# A minibinder for subtilisin inhibitor 1, side chain by side chain

The surface covered by the starting binder consisted mostly of loops, with exposed hydrophobic side chains flanked by amides and positive charges. It belonged to subtilisin inhibitor 1 from asterids, and the binder was a helical miniprotein of 89 residues.

Target sequence: MAGEDNRAAELPQEPLPRSFDSLLGGNRGRKTWPEVVGMTGEEAKKQIEEESPGISVHIVPQNSFVTMDFRTNRVRVYVDSSGKVANAPKVG

Starting binder: SLKRRMLRAIRLLKRKMLRVVRANPGQMPEDEVKAHFDDALDTVENTDFSSIPSEDLRYSFMDSQEDNYSNAFAGLKDEFDAAMAEALQ

The predicted pose of the binder on its target:
């Protein structure tokens, strides 16, 4: 299956360790990059790629519709109208 | 099951957000909003949740769906937040 990005079962990354709070939040096992909020999309992309070699980083404007799949090797970086990261990027 | 709950939530969210879009003309194209939700329903329908090996990854999938909607509707955030809360009850 060439070039696919629609597999929720693709799992190269292990979830973060659980605490009792992990049962209350749906994204606690997702890797995130809150430290890049406010950077330009390009700065954030570079930093994420350096921290996680081989990860696919996609810069996406807010108010855009994206595919509704989930990939463990992809991060979408949502940028506002000024090109700044609007919210914490997350694996997915 | 998780798939049934997600499909139900997305159908409810679709209905609520189409009402919001119709009530706020010029904010978002109604036909694109409808197509987006129909694509989301197709995606969830075709996802094999039993092949996801951990509960954390299943929750991550659900959370990523919410993130995708939240960013798509950033211009209607208050209305979206209300619709999502209702759809997830």
């Amino acid at each position: 299956m060439a070039g696919e990005d629609n597999r929720a079962a693709e799992l190269p990354q292990e979830p973060l360790p659980r605490s009792f709070d992990s049962l209350l939040g749906g994204n606690r096992g997702r890797k995130t990059w809150p430290e890049v909020v406010g950077m330009t999309g390009e700065e954030a992309k570079k930093q994420i790629e350096e921290e996680s070699p081989g990860i696919s980083v996609h810069i996406v404007p807010q108010n855009s519709f994206v595919t509704m799949d989930f990939r463990t090797n992809r991060v979408r970086v949502y940028v506002d109208s000024s090109g700044k990261v609007a919210n914490a990027p997350k694996v997915g | 099951s998780l798939k049934r709950r997600m499909l139900r939530a997305i159908r409810l969210l679709k209905r609520k957000m189409l009402r919001v879009v119709r009530a706020n003309p010029g904010q978002m194209p109604e036909d694109e909003v409808k197509a987006h939700f129909d694509d989301a329903l197709d995606t969830v329908e075709n996802t094999d949740f039993s092949s996801i090996p951990s509960e954390d990854l299943r929750y991550s999938f659900m959370d990523s769906q919410e993130d995708n909607y939240s960013n798509a509707f950033a211009g209607l955030k208050d209305e979206f937040d209300a619709a999502m809360a209702e759809a997830l009850q």

The binder's second helix lay against target Phe65 and Met68. Its third helix also reached target Phe70, formed salt bridges with target Arg30 and Lys90, and hydrogen-bonded to target Gln62, Asn63 and Asn87.

All structures and effects described here were computed, and none was measured. Each variant was compared with its parent, the best design up to that point, and substituted residues always belong to the binder.

## 1. Tyrosine in place of Glu32

The first variant put tyrosine in place of Glu32, which rested against target Phe65 from helix 2. The predicted outcome was a large decline in binding, and the starting design stayed the parent.

The variant could not be placed reliably on the target. A bulky ring may have crowded the space beside target Phe65, but no dependable contacts were available to confirm this.

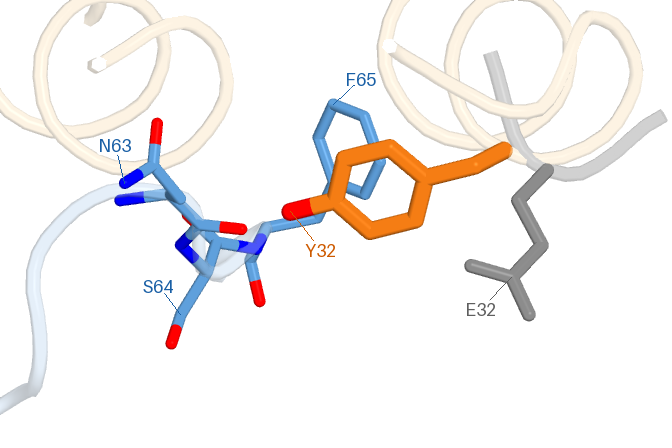
Tyrosine (orange) in place of Glu32 (gray), overlaid on the parent's pose, with target Asn63, Ser64 and Phe65 in blue. These views use one predicted model apiece and draw its polar contacts as dashes; the text counts only contacts that most of the models share.

## 2. Leucine in place of Asn71

Asn71, in helix 3, hydrogen-bonded to target Gln62 and Asn87, touched target Tyr78, and paired backbone to backbone with target Asn63. Applied to the parent, leucine here was predicted to disfavor binding strongly, and it was dropped.

No trustworthy complex emerged. Leucine is close to asparagine in size but has no polar group, so the lost side-chain hydrogen bonds were a likely cause.

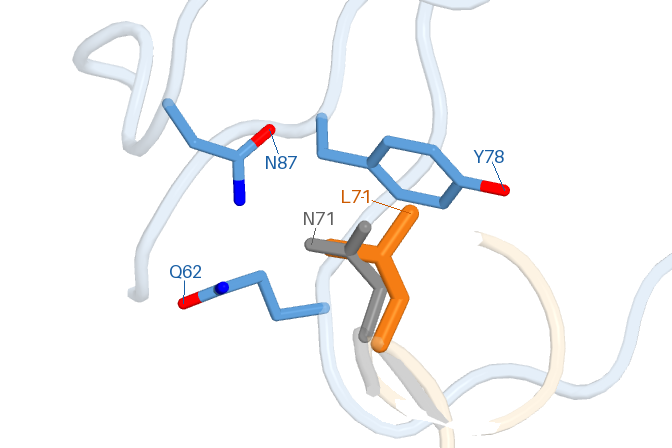
Leucine in place of Asn71, overlaid on the parent's pose beside target Gln62, Tyr78 and Asn87.

## 3. Phenylalanine in place of His36

His36, in helix 2, lay against target Phe65 and Met68. Relative to the parent, the variant with phenylalanine here was predicted to bind better, and it became the new parent.

The new ring kept the same partners. As the binder shifted, its Asp39 gained a hydrogen bond to the backbone of target Met68, and its Leu57 met target Phe70. A nonpolar ring probably suited the aromatic and thioether neighbors better than histidine, whose nitrogens are costly to remove from water.

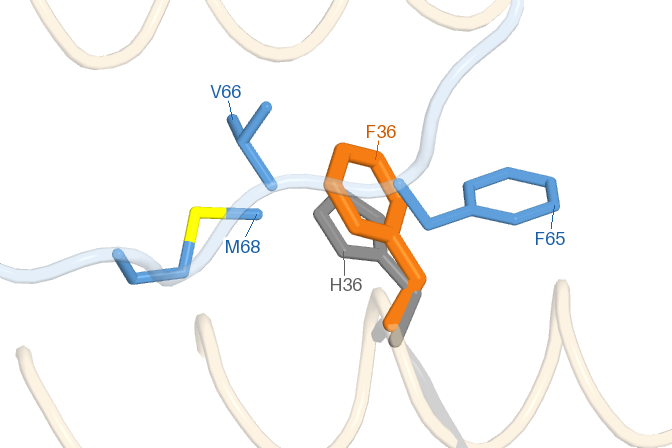
Phenylalanine in place of His36 near target Phe65, Val66 and Met68, with the old binder overlaid on the new pose.

## 4. Aspartate in place of Thr47

Consider aspartate in place of Thr47, a loop residue with no lasting target contact. Modelled binding became far worse, and threonine was retained.

Aspartate made no steady contact either, but the binder moved and its Val33 left target Phe65. The contacts do not explain so large an effect; a change in the loop's preferred shape is one possibility.

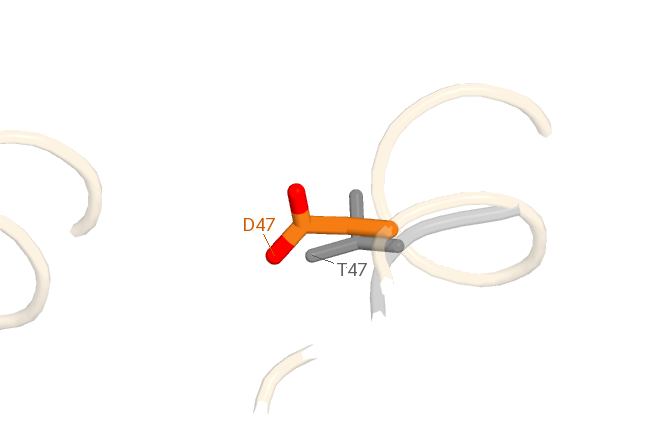
Aspartate in place of Thr47, with the old binder overlaid on the new pose and no target residue near enough to draw.

## 5. Substitutions at Ala40, Asp48 and Asp67

This variant had leucine in place of Ala40, glutamate in place of Asp48 and asparagine in place of Asp67. Ala40 in helix 2 touched target Met68, loop residue Asp48 had no steady partner, and Asp67 in helix 3 formed salt bridges with target Arg30 and Lys90. The computed outcome was a steep decline in binding, so the parent stood.

The binding geometry became uncertain. Crowding at position 40 and loss of charge at position 67 were both plausible causes, but could not be separated.

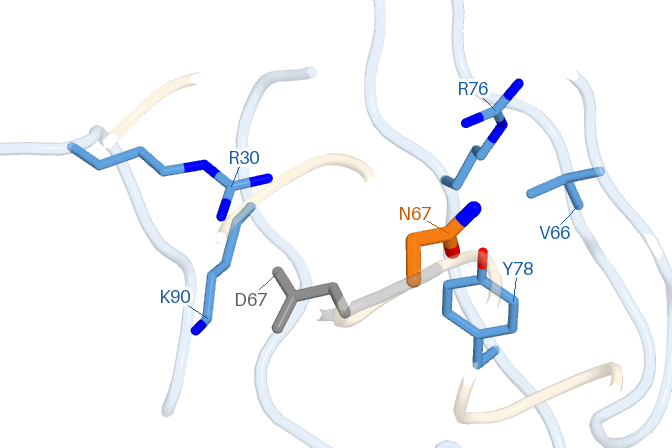
Asparagine in place of Asp67, overlaid on the parent's pose near target Arg30, Arg76, Tyr78 and Lys90.

## 6. Substitutions at Arg58, Met62 and Asp63

Helix 3 received tryptophan in place of Arg58, asparagine in place of Met62 and leucine in place of Asp63. Arg58 had no regular contact, Met62 leaned on target Phe20 and Leu24, and Asp63 paired with the charges of target Arg30 and Lys90. Applied together, these substitutions strongly disfavored predicted binding and were discarded.

No reliable arrangement was found. The set removed both a hydrophobic contact residue and a charged one, and the loss could not be assigned to any one substitution.

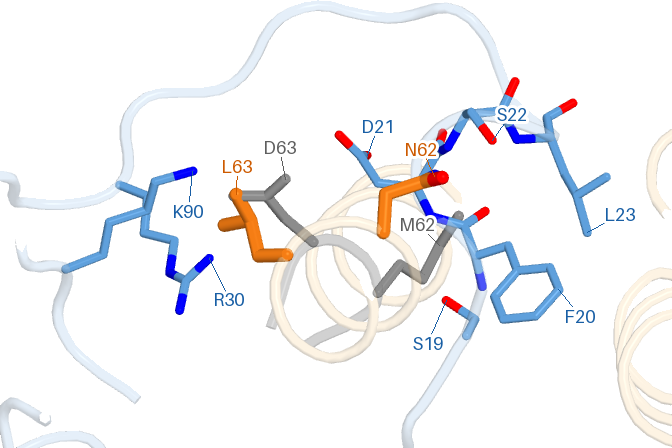
Asparagine in place of Met62 and leucine in place of Asp63, overlaid on the parent's pose near target Phe20, Leu23, Arg30 and Lys90.

## 7. Substitutions at Arg4, Phe61 and Gln65

Tyrosine went in place of both Arg4 and Gln65, and histidine in place of Phe61. Arg4 in helix 1 had no stable partner; in helix 3, Phe61 touched target Phe70, while Gln65 lay against target Met68 and hydrogen-bonded to its backbone. Relative to the parent, this variant was expected to bind far worse and was set aside.

Its position on the target was unresolved. A more polar ring at 61 or a bulkier group at 65 may have disturbed the fit, though neither was tested alone.

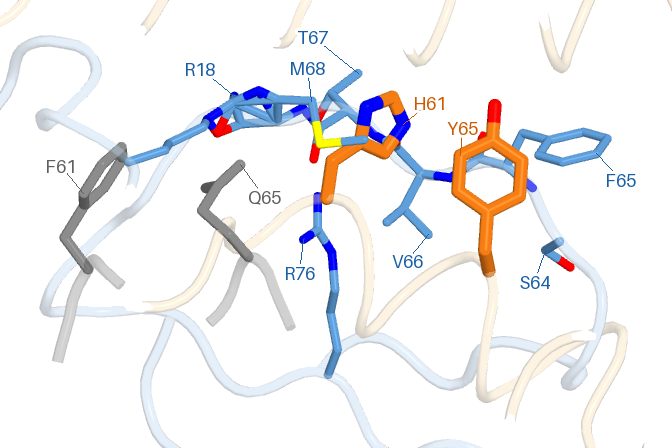
Histidine in place of Phe61 and tyrosine in place of Gln65, overlaid on the parent's pose near target Phe65, Val66, Thr67 and Met68.

## 8. Substitutions at Arg4, Phe36 and Asp56

Consider methionine in place of Arg4, with lysine in place of both Phe36 and Asp56. Arg4 lacked a steady contact, Phe36 sat against target Phe65 and Met68, and Asp56 in helix 3 grazed target Arg28. Predicted binding worsened sharply, and the parent was kept.

The complex could not be modelled with confidence. A charge against the hydrophobic patch was a reasonable suspect, although lysine near target Arg28 could also have been repelled.

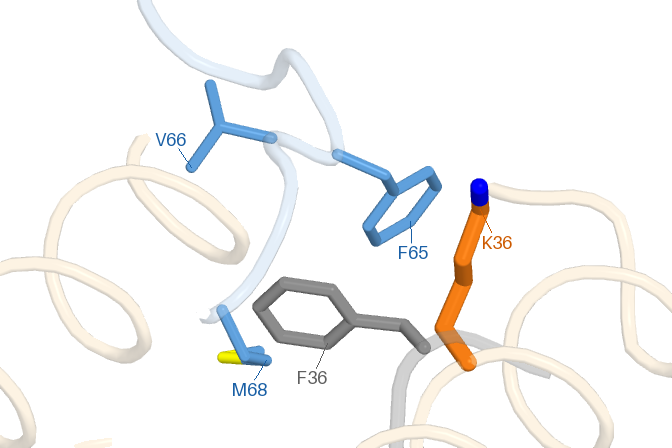
Lysine in place of Phe36, overlaid on the parent's pose beside target Phe65, Val66 and Met68.

## 9. Asparagine in place of Tyr59

Asparagine was put in place of Tyr59, a helix 3 residue lying against target Leu24 and Arg28. The predicted outcome was an improvement in binding, and the substitution was carried forward.

Asn59 had no steady contact, but the binder repositioned. Its Thr43 hydrogen-bonded to the backbone of target Met68, its Leu57 reached target Phe20, and its Asp67 bonded to target Asn87. Meanwhile, binder Asp63 lost its salt bridges and binder Ser60 left target Arg30. The benefit was probably indirect, with the smaller polar residue allowing a different seating.

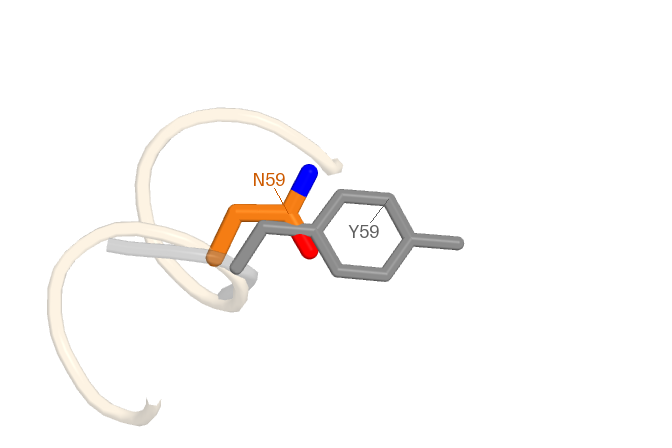
Asparagine in place of Tyr59, with the old binder overlaid on the new pose and no target residue within drawing range.

## 10. Valine in place of Phe36

Phe36 still rested on target Phe65 and Met68. Applied to the parent, valine here strongly disfavored computed binding and was not kept.

Valine touched the same residues, but the pose changed. Binder Asp63 and Asp67 gained salt bridges to target Arg30, while the newly acquired hydrogen bonds of binder Thr43 and Asp67 disappeared. Hydrophobicity alone seemed insufficient: valine offers less surface than a ring and is less comfortable in a helix.

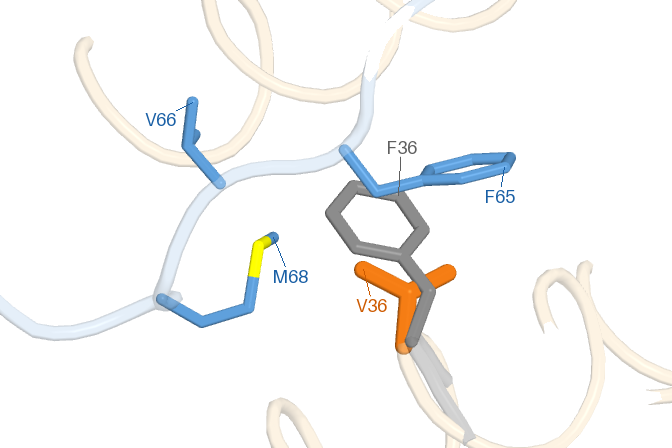
Valine in place of Phe36 near target Phe65, Val66 and Met68, with the old binder overlaid on the new pose.

## 11. Substitutions at Asp31, Ile52 and Met84

This variant carried serine in place of Asp31, phenylalanine in place of Ile52 and leucine in place of Met84. Loop residue Ile52 touched target Phe20, whereas Asp31 in helix 2 and Met84 in helix 4 had no lasting contacts. Relative to the parent, it was predicted to bind better, and all three substitutions were adopted.

Ser31 and Phe52 made no steady contact, but Leu84 met target Phe20. In the shifted pose, binder Met6 also reached that ring, and binder Leu2 lay on target Leu23 and Leu24. Binder Val33 left target Phe65, and binder Asp39 and Thr43 lost their bonds to the backbone of target Met68. Better burial of the patch around target Phe20 may have outweighed these losses, though no single substitution could be credited.

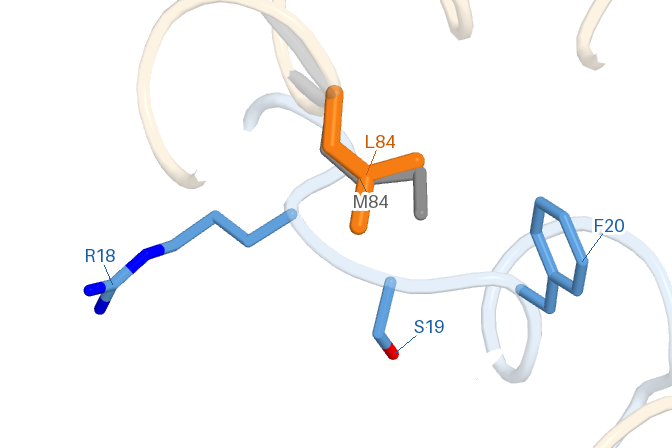
Leucine in place of Met84 near target Arg18, Ser19 and Phe20, with the old binder overlaid on the new pose.

## 12. Aspartate in place of Asn71

Consider aspartate in place of Asn71, which still hydrogen-bonded to target Gln62, Asn63 and Asn87 and touched target Tyr78. Modelled binding fell steeply, so asparagine stayed.

Aspartate lay against target Gln62 and Tyr78 and bonded to the backbone of target Asn63 and Ser64, but the hydrogen bonds to target Gln62 and Asn87 were gone. Together with the leucine result, this suggested a need for a neutral amide, which both donates and accepts hydrogen bonds.

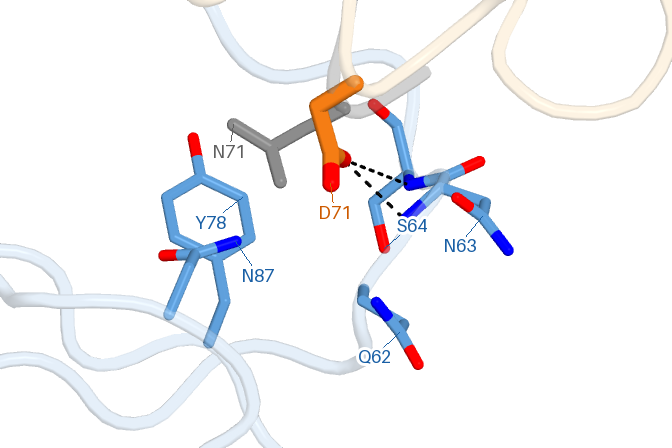
Aspartate in place of Asn71, with target Gln62, Asn63, Ser64, Tyr78 and Asn87.

## 13. Leucine in place of Phe73

Leucine was introduced in place of Phe73, which only brushed target Asn63 from the end of helix 3. The predicted outcome was essentially no change in binding, and the parent remained.

Leucine made the same glancing contact, and binder Val33 returned to target Phe65. The ring apparently contributed little that another hydrophobic side chain could not supply.

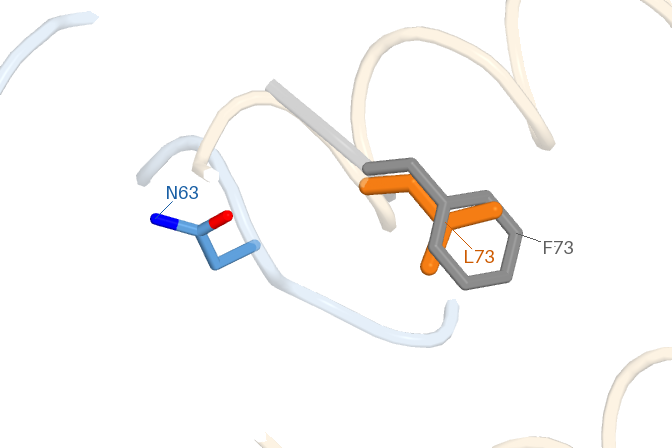
Leucine in place of Phe73, beside target Asn63.

## 14. Substitutions at Asp63, Gly75 and Leu88

Serine went in place of both Asp63 and Leu88, and glutamine in place of Gly75. Asp63 now only skimmed target Leu24, Asn27 and Arg30, while the backbone of loop residue Gly75 bonded to target Asn63. Leu88 in helix 4 nestled among target Pro17, Arg18, Ser19, Phe20 and Leu23. Applied to the parent, the set was predicted to disfavor binding heavily and was rejected.

No dependable pose resulted. Serine probably could not fill the space left by Leu88, and glutamine may have strained the loop, but their effects were not isolated.

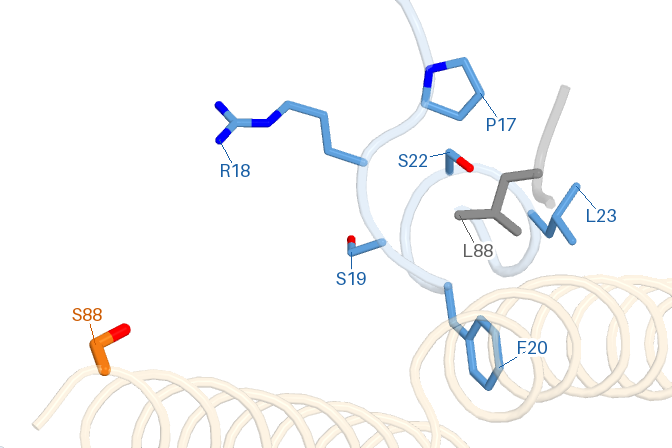
Serine in place of Leu88, overlaid on the parent's pose near target Pro17, Arg18, Ser19, Phe20 and Leu23.

## 15. Glutamate in place of Leu57

Leu57, early in helix 3, lay against target Phe70. Relative to the parent, the glutamate variant was expected to bind far worse, and leucine was kept.

Glutamate found no steady partner. Binder Leu2 also lost target Leu23, and binder Met6 lost target Phe20 and Leu23. A carboxylate is a poor match for an aromatic face, and losing this support may have loosened the neighboring patch.

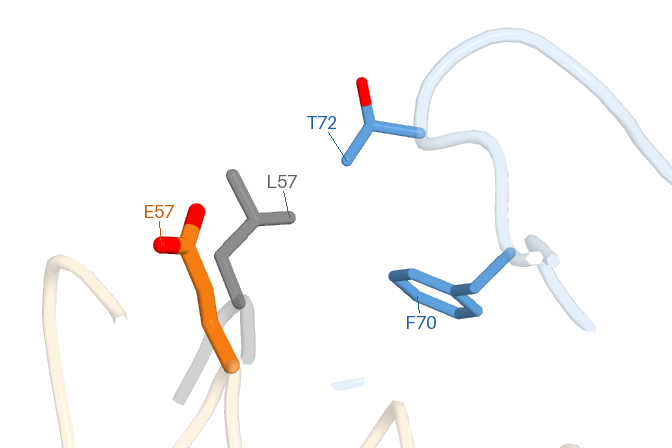
Glutamate in place of Leu57, with target Phe70 and Thr72.

## 16. Isoleucine in place of Asn59

Consider isoleucine in place of Asn59, which in the current parent hydrogen-bonded to the backbone of target Leu24 and Gly26 and touched target Leu24 and Asn27. Computed binding worsened, and the substitution was dropped.

Isoleucine made no lasting contact, and the binder shifted, losing helix 1 contacts with target Leu23 and Leu24. Since asparagine outperformed both tyrosine and isoleucine, a compact polar group probably fitted best beside this exposed backbone.

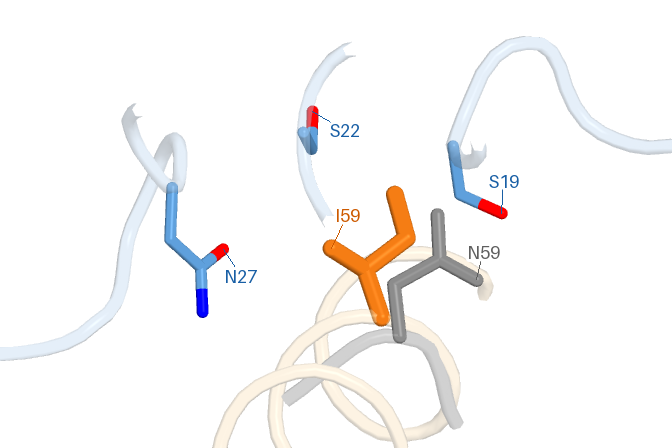
Isoleucine in place of Asn59 near target Ser19, Ser22 and Asn27, with the old binder overlaid on the new pose.

## 17. Leucine in place of Asp67

Leucine was put in place of Asp67, the salt-bridge partner of target Arg30 and Lys90. The predicted outcome was a decline in binding, so aspartate stayed.

Leucine settled against target Tyr78 and Lys90. The pose shifted, adding contacts such as a hydrogen bond from binder Asn68 to target Tyr78, but costing helix 1 contacts with target Phe20, Leu23 and Leu24. The new packing apparently did not repay the lost charge pairing.

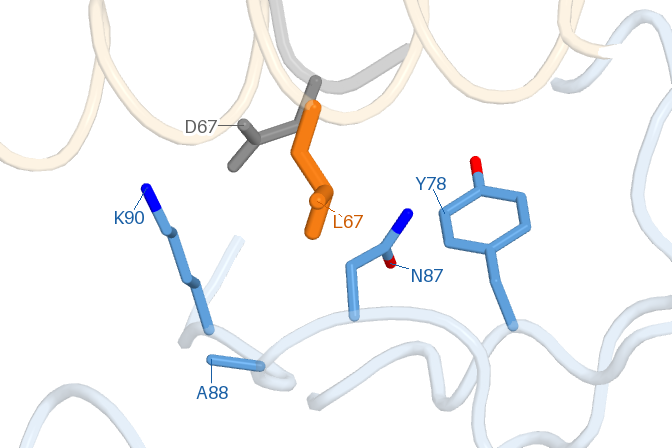
Leucine in place of Asp67 near target Tyr78, Asn87, Ala88 and Lys90, with the old binder overlaid on the new pose.

## 18. Histidine in place of Phe36

Histidine in place of Phe36 restored the original residue facing target Phe65 and Met68. Applied to the parent, it disfavored modelled binding and was not retained.

Histidine kept both partners, while binder Asn68 lost a hydrogen bond to target Arg76 and binder Leu84 reached target Arg18. The result agreed with variant 3, supporting a preference for a large nonpolar ring even after the pose had changed.

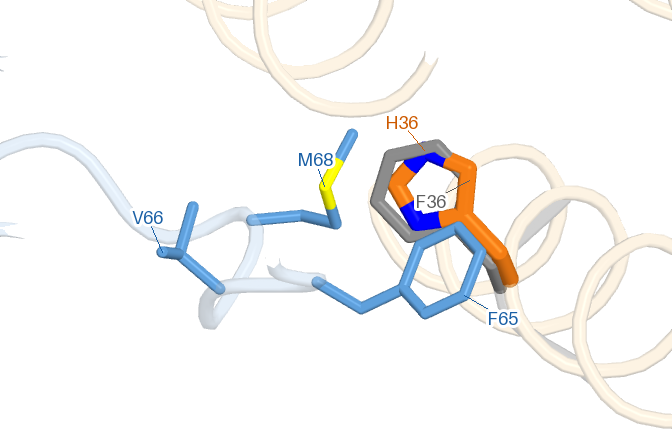
Histidine in place of Phe36, with target Phe65, Val66 and Met68.

## 19. Isoleucine in place of Ala74

Loop residue Ala74 touched target Gln62 and made a backbone hydrogen bond to target Asn63. Relative to the parent, the isoleucine variant was predicted to bind about equally well, and alanine remained.

Isoleucine lay against both target residues, and binder Asn71 gained packing with target Gln62. However, the backbone bonds from binder positions 74 and 75 to target Asn63 were lost. Added packing may have roughly balanced the lost hydrogen bonding.

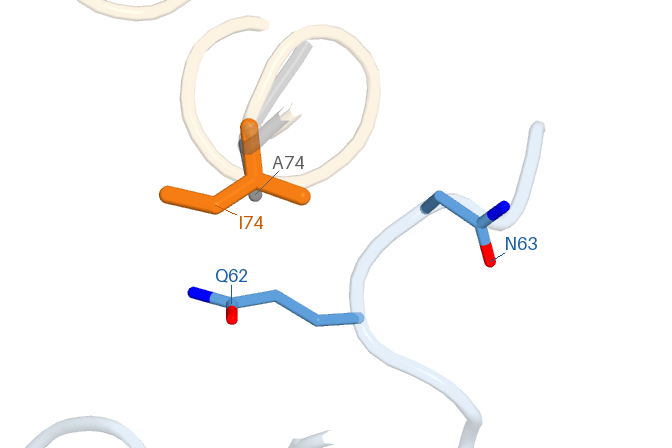
Isoleucine in place of Ala74, beside target Gln62 and Asn63.

## What this target wants from a binder

The best design was variant 11, predicted to bind far better than the start. It carried serine in place of Asp31, phenylalanine in place of both His36 and Ile52, asparagine in place of Tyr59 and leucine in place of Met84.

Final binder: SLKRRMLRAIRLLKRKMLRVVRANPGQMPESEVKAFFDDALDTVENTDFSSFPSEDLRNSFMDSQEDNYSNAFAGLKDEFDAALAEALQ

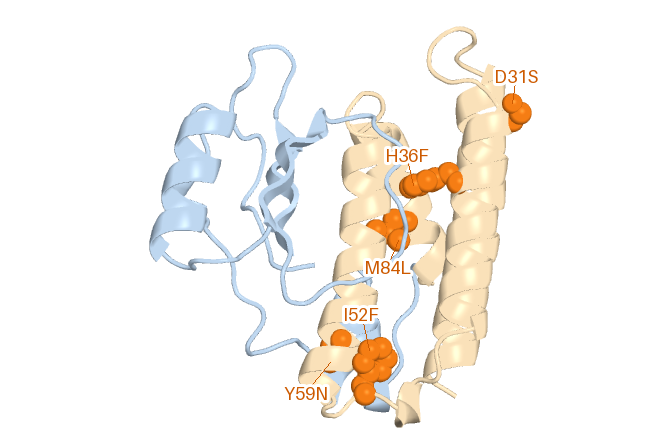
The final complex, with the target pale blue, the binder pale orange and the side chains that differ from the start as orange spheres.

The predictions favored nonpolar cover for the target's exposed hydrophobic groups: a phenylalanine ring at binder position 36 against target Phe65 and Met68, and leucine at 57 against target Phe70. The confidently modelled final interface also gathered binder Leu2, Met6, Ile10, Met62, Leu84 and Leu88 around target Phe20, Leu23 and Leu24, although none of these binder positions was varied alone.

At the polar sites, the predictions favored asparagine at binder position 71 for target Gln62 and Asn87, asparagine at 59 beside the backbone of target Leu24 and Gly26, and aspartate at 67 for target Arg30 and Lys90. Binder positions 73 and 74 each tolerated another hydrophobic residue without gain.

The predictions argued against a small or polar residue at binder position 36, an acid at 57 or 71, and hydrophobic replacements at 59, 67 or 71. They also strongly disfavored tyrosine at 32 and aspartate at 47, so a position with little or no target contact was not necessarily free to change.